User: The target is PhnH, a subunit of alpha-D-ribose 1-methylphosphonate 5-triphosphate synthase from Maritalea: MAAPQRNHEEAFANAAFDAMLSATARPGQIETLPDSDFGPVVAALIDRECTFFASDEVLIQQLSETGARFTSIGEADFVFCRASELSALLPKVKIGSDLYPDDGATLIVSARLAKGDKLRLSGPGIKRHKDVAIAGIERAVWDHRARQIRYPTGFDMLIVDGAQLMALPRSTKVEVL

The starting antibody Fv, numbered sequentially along each chain, is: VH: EVQLVESGGGLVKPGGSLKLSCTASGFTFKKYSMSWVRQTPEKRLEWVAFITYNGYVKYYPDTVKGRFTISRDNAENTLYLQMSSLKSEDTAIYYCAREEELGFEYWGLGTTLTVSS VL: DIQMTQSPSSLSASLGGRVTITCKASQDVGILFAWYQHKPGKGPRLLIHYNKRLAPGIPSRFSGSGSGRDYSFSISNLEPEDVATYYCLQDGPHTSFGAGTKLELK

The predicted pose of the binder on its target:
């Protein structure tokens, strides 16, 4: 039997992972994390086999405590940033290749959900279309995403707003309204 | 040894057009994003165009947007800058630069564009 | 576009001494900030990236500091090969350079 402390940690990580799976399966749907901010995502996704980039020094230290390696943006499997930083980071994130499309990065981005610019989503997991709103991400970022992603290559985005989570997988088409 | 060799510069009248080339060797060109950077007569460095390693995404500052087009031919290890509607303030030495994880480490020797009536 | 105000434009210092160069950005550029050395007849050489990290092969007498909009670059224990022009750079999709600082030895 695992110690009670480890059981709580496993349940927390499992709840976070379940939320991320649900968000990815239903792009644009807002899911609930078991706690606020990046902690649940780190618990679910990040271990010593991972590489990461983060724009925040405190977060870099927290992520390094998992045993994961801080790397350059172009080498990182996971990129953590604020929405305002996306325009600087997107040109440098890895997108994989036709042979290894899963080498594309996953971006974990803090932004405001259900507010701001209106976006129309379509693709796998969406009937016809779904309209959502995200604040804090420049319109030029959406143009860059549309041009950079060539399915199956590209990158995936997880957007975190407190305990709210939305996924925008590379397979999701995003149109600014 | 990384080498970047720019060519195609010259004297052009305002409103004219010119295409610059940059031939790359000593590294796997298709793995690197590339930029054009210019040095003005006042010795200021100004970035003027960016293209991702696969050519999918291009960026330009407002000063040249709509007038300059960056492109690349990965089979020929060559980077291009098509310039049109040239202005006297476009006079500069134009460098081809390889994008690193942050900034540029390898630059060519440059090719000079002069825009004068 | 982000404006980079670099100062001073030139400076003189003694061999073995220490110098500091500053850059002020018109906006917060985070850690996507770098410092370059440029010598005539060569391309610029990256010294510091991600604000504070030494580029490969760069000696520890070079350092970067600062945050937000205000960034500093220092060279300690100056050597003759440090005579050059130094530039700051913010490296987003819309890269901006400072105007440069020419370093001379007394």
């Amino acid at each position: 039997m695992a110690a009670p402390q480890r059981n709580h940690e496993e349940a927390f990580a499992n709840a976070a992972f379940d939320a991320m799976l649900s968000a990815t399966a239903r792009p644009g749907q807002i899911e609930t994390l078991p706690d606020s901010d990046f902690g649940p995502v780190v618990a679910a996704l990040i271990d010593r086999e991972c590489t990461f980039f983060a724009s925040d020094e405190v977060l870099i230290q927290q992520l390094s405590e998992t045993g994961a390696r801080f790397t350059s943006i172009g080498e990182a499997d996971f990129v953590f940033c604020r929405a305002s930083e996306l325009s600087a980071l997107l040109p440098k994130v890895k997108i994989g290749s036709d042979l290894y499309p899963d080498d594309g990065a996953t971006l974990i981005v803090s932004a405001r959900l259900a507010k701001g610019d209106k976006l129309r989503l379509s693709g796998p997991g969406i009937k016809r279309h779904k309209d959502v709103a995200i604040a804090g991400i420049e319109r030029a970022v959406w143009d860059h995403r549309a041009r950079q992603i060539r399915y199956p290559t590209g990158f995936d985005m997880l957007i975190v707003d407190g305990a709210q989570l939305m996924a925008l997988p590379r397979s999701t088409k995003v149109e600014v309204l | 040894e990384v080498q970047l060799v720019e060519s195609g510069g010259g004297l052009v009248k305002p409103g004219g057009s010119l295409k610059l080339s940059c031939t790359a060797s000593g590294f796997t060109f298709k793995k690197y994003s590339m930029s054009w950077v210019r040095q003005t007569p006042e010795k200021r460095l100004e970035w003027v165009a960016f293209i991702t390693y696969n050519g999918y995404v291009k960026y330009y500052p407002d000063t040249v947007k709509g007038r300059f087009t960056i492109s690349r031919d990965n089979a020929e290890n060559t980077l291009y800058l098509q310039m049109s509607s040239l202005k006297s303030e476009d006079t500069a030495i134009y460098y081809c630069a390889r994008e690193e994880e942050l900034g540029f480490e390898y630059w060519g020797l440059g090719t000079t564009l002069t825009v004068s009536s | 576009d982000i404006q980079m105000t670099q100062s001073p434009s030139s400076l003189s210092a003694s061999l073995g001494g220490r110098v500091t160069i500053t850059c002020k950005a018109s906006q917060d550029v985070g850690i996507l900030f770098a410092w370059y050395q440029h010598k005539p007849g060569k391309g610029p050489r990256l010294l510091i990236h991600y604000n504070k990290r030494l580029a490969p092969g760069i000696p520890s007498r070079f350092s970067g500091s600062g945050s937000g909009r205000d960034y500093s670059f220092s060279i300690s224990n100056l050597e003759p090969e440090d005579v050059a022009t130094y530039y700051c750079l913010q490296d987003g999709p819309h890269t901006s350079f400072g105007a440069g600082t020419k370093l001379e030895l007394k």

Reply: All structures and binding outcomes here are predictions from computed models, not measurements.

User: What does L:R53S do? L:Arg53, in CDR-L2, rests against the target's Phe70.

Reply: It is expected to enhance affinity, and this mutant becomes the template. The serine makes no lasting contact, but elsewhere H:Tyr59 reaches target Ala140 and L:His94 hydrogen-bonds to Glu138. Removing the long side chain may let the Fv settle differently.

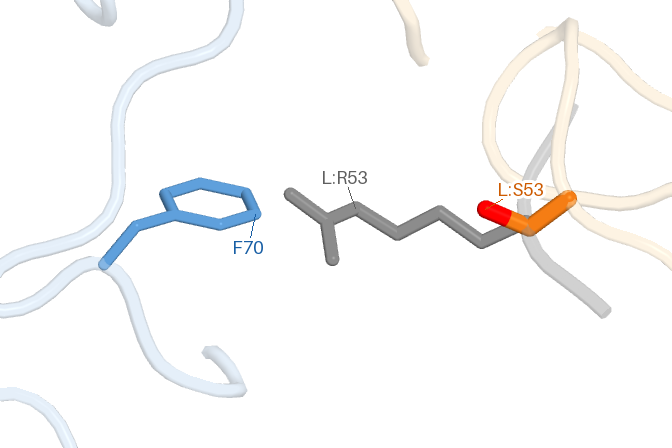
L:R53S beside target Phe70, with the old side chain gray, the new one orange and target residues blue. Dashes in these pictures mark polar contacts in a single prediction; the text follows the consensus of the predictions, so the two can differ.

User: How about L:D28S with L:G30S, in CDR-L1? L:Asp28 makes a salt bridge and a backbone hydrogen bond with target Arg82, though it lies near the like-charged Asp56. L:Gly30 grazes Ser55 and Arg82.

Reply: The pair is expected to hurt, so the template stays. L:Ser28 loses hold of the target, L:Ser30 only brushes Arg82 and Glu85, and L:Ile31 leaves Phe53. Losing the salt bridge may outweigh relief from repulsion, though neither mutation is tried alone.

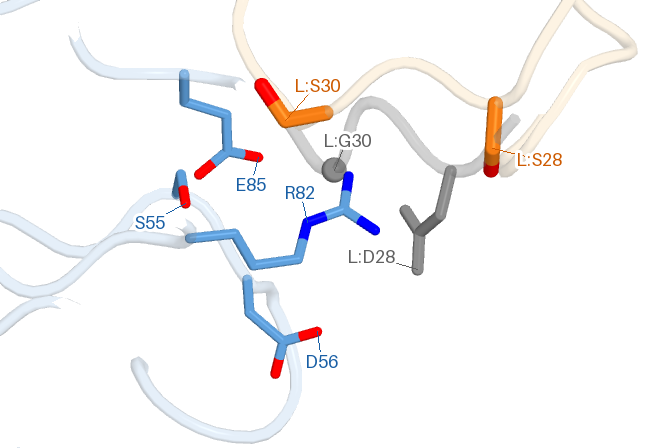
L:D28S and L:G30S with target Ser55, Asp56, Arg82 and Glu85.

User: And H:Y59K, L:D28T and L:G92S together?

Reply: H:Tyr59 lies against target Ser87 and Ala140 and hydrogen-bonds to His144, L:Asp28 pairs with Arg82, and L:Gly92 skims Glu85 and Ala88. This mutant is expected to reduce affinity sharply. No reliable binding arrangement emerges, so losing the ring, losing the charge pair and enlarging the glycine all remain possible causes.

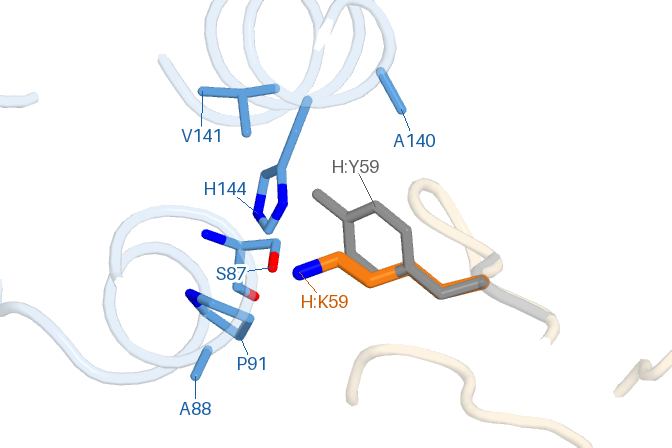
H:Y59K laid onto the template's pose, with target Ser87, Ala140 and His144.

User: H:Val57, in CDR-H2, sits against His144 and Arg147 on a target helix. What happens with H:V57I?

Reply: Predicted affinity is essentially unchanged, and the template is kept. Isoleucine touches the same residues, while H:Tyr59 slips off Ala140. The extra methyl group seems to add little.

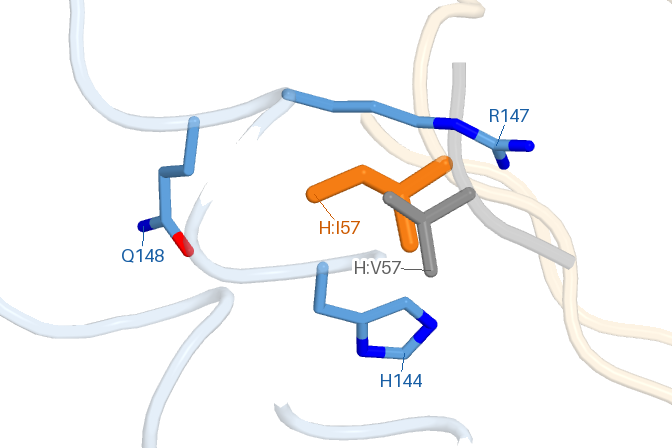
H:V57I with target His144, Arg147 and Gln148.

User: What if that valine changes through H:V57L, alongside L:D91S? L:Asp91 forms a salt bridge with target Lys92.

Reply: No real change is expected here either. Leucine meets Ala140 and His144, L:Ser91 just reaches Ala88, and H:Tyr59 loses its hydrogen bond to His144. The salt bridge may be dispensable, or the leucine may compensate for it. Neither mutation is kept.

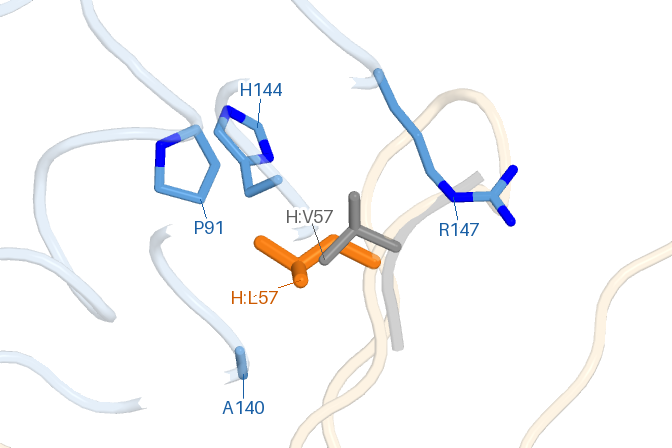
H:V57L with target Pro91, Ala140, His144 and Arg147.

User: What about H:S33H, H:V57I and L:P93A? H:Ser33 hardly reaches target Pro91, H:Val57 contacts His144 and Arg147, and L:Pro93 lightly touches Ser84, Glu85, Ser87 and Ala88.

Reply: Together they are expected to help, and all three enter the template. H:His33 rests on Pro91 and hydrogen-bonds to its backbone, H:Ile57 keeps His144, and L:Ala93 settles against Ser84. Since H:V57I alone is neutral, the histidine's longer reach or the alanine's fit more likely explains the gain.

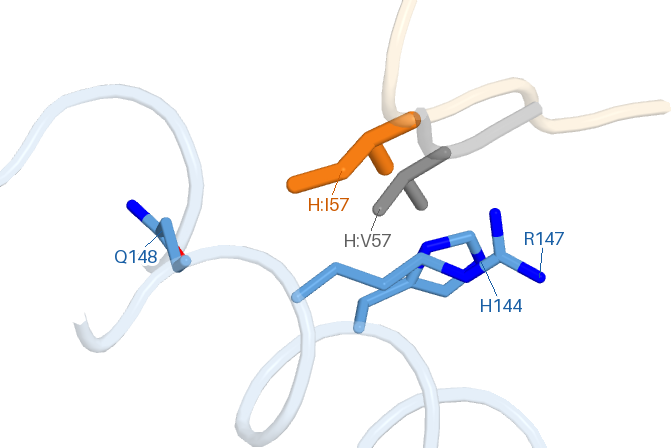
H:V57I beside target His144, Arg147 and Gln148.

User: How does H:L102M fare with L:H94G? H:Leu102 has no persistent target contact, while L:His94 lies against target Glu138 and hydrogen-bonds to it.

Reply: That combination is expected to reduce affinity and is set aside. The methionine also stays clear of the target, and L:Gly94 merely grazes Ser84. Losing the histidine's polar contact is the likelier cause.

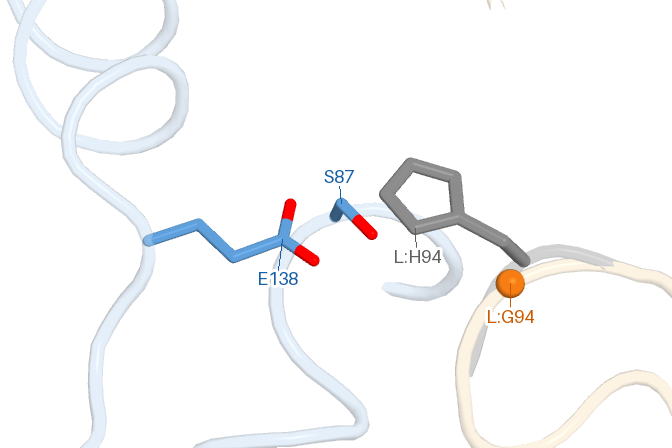
L:H94G with target Ser87 and Glu138.

User: Consider H:I57V, L:D28G and L:L32E. H:Ile57 touches target His144, L:Asp28 pairs with Arg82, and L:Leu32 nestles against Phe53, Ser55 and Glu85.

Reply: These are expected to hurt badly, and the mutant has no dependable pose. Valine is tolerated earlier, which points toward the light chain. Glutamate would bring negative charge beside the Phe53 ring and acidic Glu85, while glycine would give up the Arg82 salt bridge.

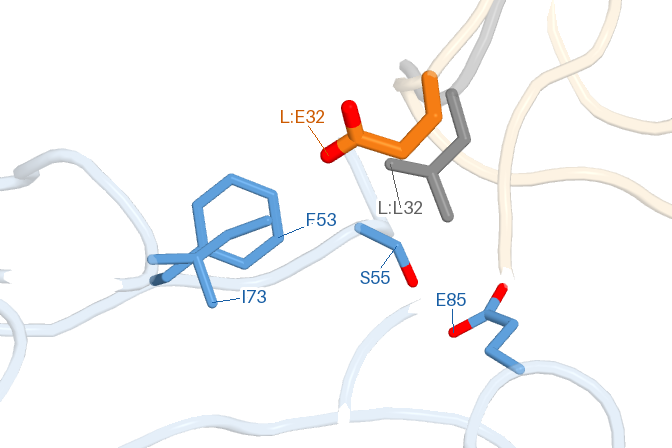
L:L32E laid onto the template's pose, with target Phe53, Ser55, Ile73 and Glu85.

User: What comes of H:H33Y, H:I57V and L:G92F? H:His33 holds target Pro91, H:Ile57 meets His144, and L:Gly92 skims Ser84 and Glu85.

Reply: The mutant is expected to reduce affinity greatly. With no trustworthy pose, new contacts cannot be read. Either larger ring could crowd the target helix running from Ser84 to Lys92.

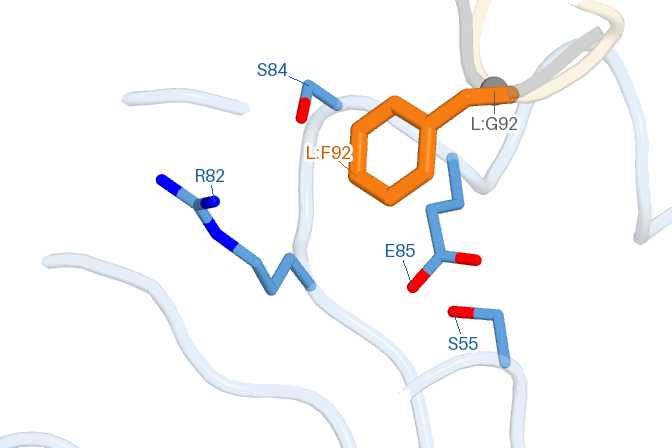
L:G92F with target Ser55, Arg82, Ser84 and Glu85.

User: H:Tyr56, in CDR-H2, only brushes target Arg147 and Arg150. What does H:Y56N do?

Reply: It is expected to make little difference, so the tyrosine stays. Asparagine still grazes Arg147, suggesting that the ring contributes little in this template.

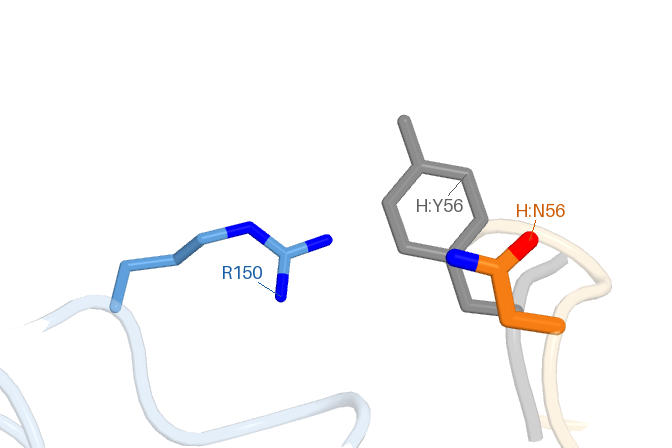
H:Y56N near target Arg150.

User: And L:Y50N with L:G92L? L:Tyr50 leans on target Phe53, and L:Gly92 lies lightly against Ser84 and Glu85.

Reply: The pair is expected to hurt, leaving the template as it is. L:Asn50 loses contact and L:Leu92 presses on Glu85. H:Phe50 and H:Ile57 gain contacts, but H:His33 and H:Glu101 lose hydrogen bonds to the target backbone. The missing aromatic contact, a shift forced by leucine, or both could be responsible.

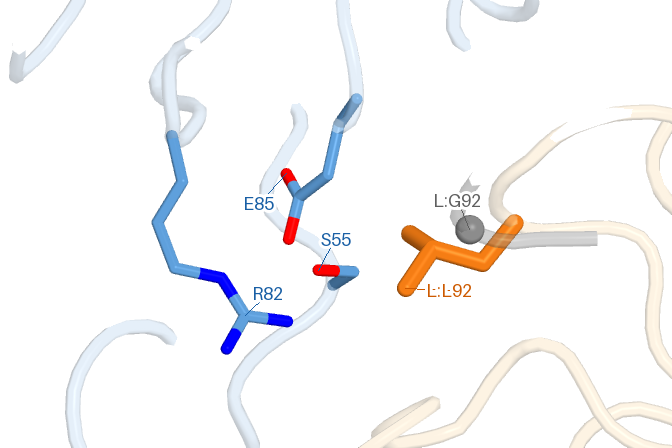
L:G92L with target Ser55, Arg82 and Glu85.

User: What about H:E101S and H:L102M, in CDR-H3? H:Glu101 contacts target Ser72 and Ile73, hydrogen-bonds to the backbone of Ile73 and Gly74, and bonds to Lys92 through its own backbone. H:Leu102 makes no stable contact.

Reply: This mutant is expected to enhance affinity and becomes the template. H:Ser101 keeps the Ile73 hydrogen bond and fits against Phe53 and Ile73, while H:Met102 stays off the target. Elsewhere, H:Tyr59 bonds to Glu138 and L:Leu32 reaches Leu89, though H:His33 loses its bond to Pro91. A small, uncharged side chain plausibly suits this hydrophobic patch, but an indirect effect of methionine remains possible.

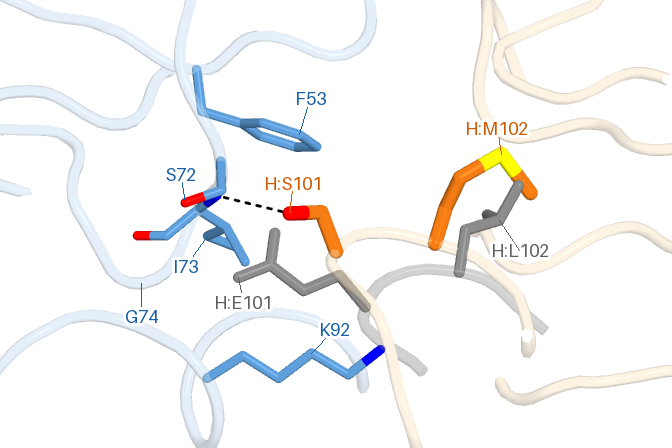
H:E101S and H:L102M with target Phe53, Ser72, Ile73, Gly74 and Lys92.

User: What does L:G92Y do alone? The glycine, in CDR-L3, now skims target Ser84, Glu85 and Ala88.

Reply: It is expected to hurt severely. Tyrosine hydrogen-bonds to Arg82 and Ser84 and lies against Arg82 and Glu85, yet H:Tyr59 loses its bond to Glu138 and H:Glu100 its backbone bond to Lys92. The ring seems to win local contacts by displacing the rest of the Fv. The loop may also need glycine's flexibility.

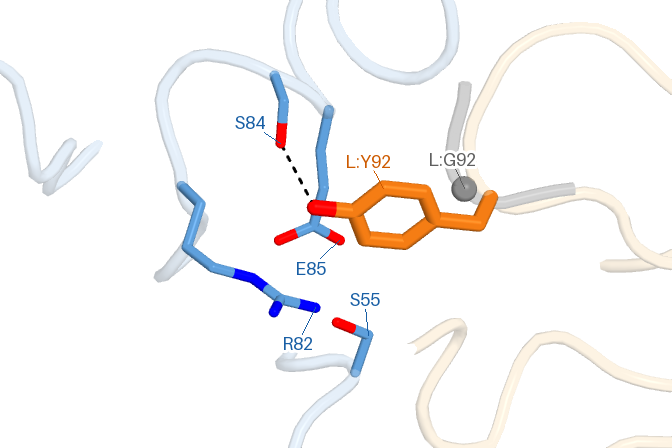
L:G92Y with target Ser55, Arg82, Ser84 and Glu85.

User: Suppose L:G92Y comes with H:Y56N and H:E99D. Besides the glycine's light contacts, the template has H:Tyr56 against target Arg150 and H:Glu99 in a salt bridge with Lys92.

Reply: A large drop in affinity is expected, and no convincing pose forms. L:G92Y is damaging enough alone to account for the drop, so little can be inferred about the heavy-chain mutations.

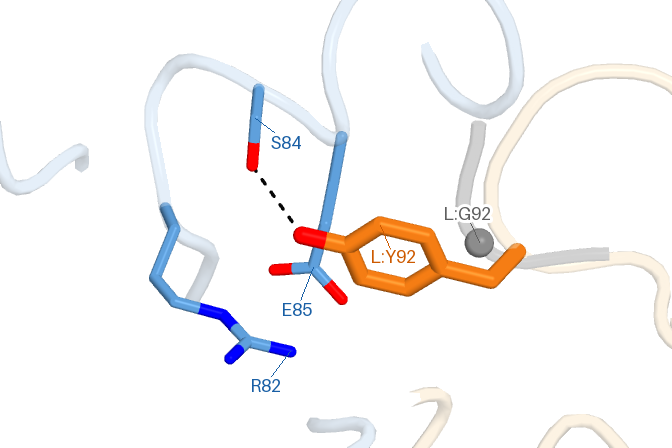
L:G92Y beside target Arg82, Ser84 and Glu85.

User: How about H:S101G, L:V29I and L:Y50R? H:Ser101 touches target Phe53 and bonds to Ile73, L:Val29 grazes Ser55 and Arg82, and L:Tyr50 rests on Phe53 and Phe70.

Reply: The trio is expected to hurt heavily, and the model finds no reliable placement. Glycine and arginine both alter contacts with Phe53, so disrupting that patch is a reasonable guess, although no mutation is isolated.

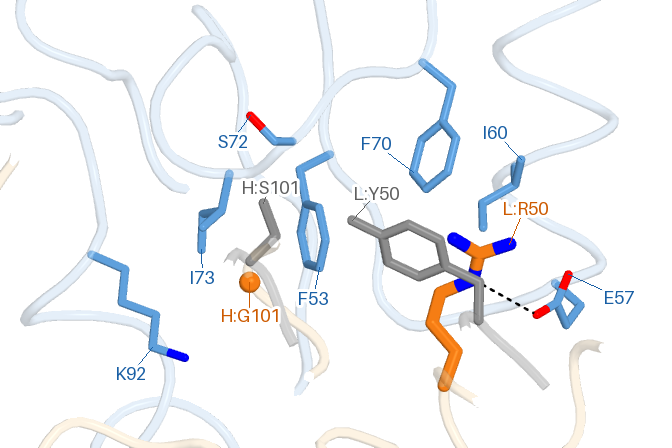
H:S101G and L:Y50R with target Phe53, Phe70, Ile73 and Lys92.

User: And H:E99D with L:G92Y, keeping H:Tyr56? The glutamate pairs with target Lys92, and the glycine skims Ser84, Glu85 and Ala88.

Reply: This too is expected to reduce affinity sharply. H:Asp99 preserves the salt bridge and L:Tyr92 bonds to Arg82, but H:Tyr59 loses Glu138, H:Ser101 loses Phe53 and L:Leu32 loses Leu89. Shortening the acid offers no rescue, and the tyrosine again appears to unseat distant contacts.

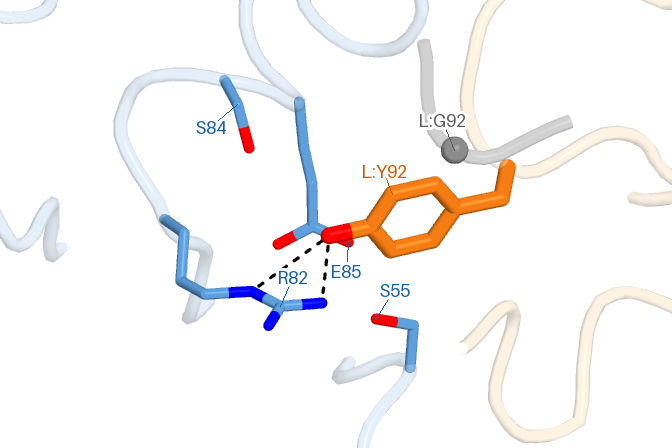
L:G92Y among target Ser55, Arg82, Ser84 and Glu85.

User: Which design comes out best overall?

Reply: The template carrying H:S33H, H:V57I, H:E101S, H:L102M, L:R53S and L:P93A. Its modelled interface is confident, and its predicted binding is far better than that of the starting Fv.

Its sequence is: VH: EVQLVESGGGLVKPGGSLKLSCTASGFTFKKYHMSWVRQTPEKRLEWVAFITYNGYIKYYPDTVKGRFTISRDNAENTLYLQMSSLKSEDTAIYYCAREESMGFEYWGLGTTLTVSS VL: DIQMTQSPSSLSASLGGRVTITCKASQDVGILFAWYQHKPGKGPRLLIHYNKSLAPGIPSRFSGSGSGRDYSFSISNLEPEDVATYYCLQDGAHTSFGAGTKLELK

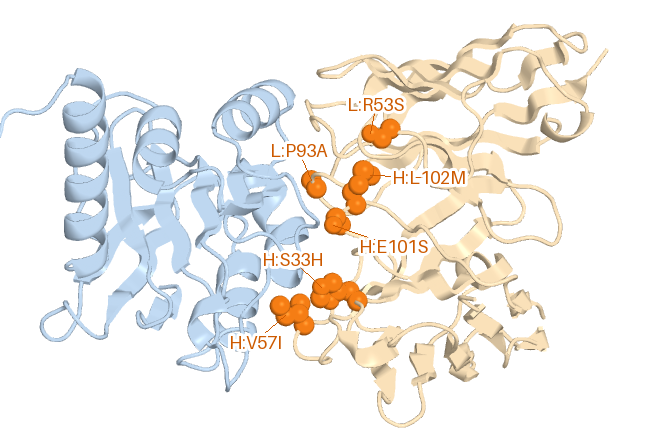
The whole final complex, with the target pale blue, the binder pale orange and side chains that differ from the start as orange spheres.

User: What does this target want from a binder?

Reply: The predictions favor close coverage of target Phe53 and its neighbors: an aromatic ring at L:50, hydrophobic side chains at L:31 and L:32, and a small polar residue at H:101 that bonds to the Ile73 backbone. At L:53, serine is preferred to arginine.

Around target Pro91 and Lys92, the best model places H:His33 and H:Phe50, with H:Glu99 and L:Asp91 pairing with the lysine, although L:Asp91 may be replaceable. Other charge pairs join L:Asp28 to Arg82 and L:Lys52 to Glu57. Near Glu138 and His144, the predictions favor H:Tyr59 and an aliphatic residue at H:57, with L:His94 hydrogen-bonding nearby at Ser87.

The clearest thing to avoid is bulk at L:92. Every mutant replacing that glycine is predicted to bind worse, and tyrosine alone does so despite its new contacts. Removing L:Asp28, L:Tyr50, L:His94 or H:Tyr59, or putting an acid at L:32, also looks unfavorable, though that evidence comes only from combined mutations.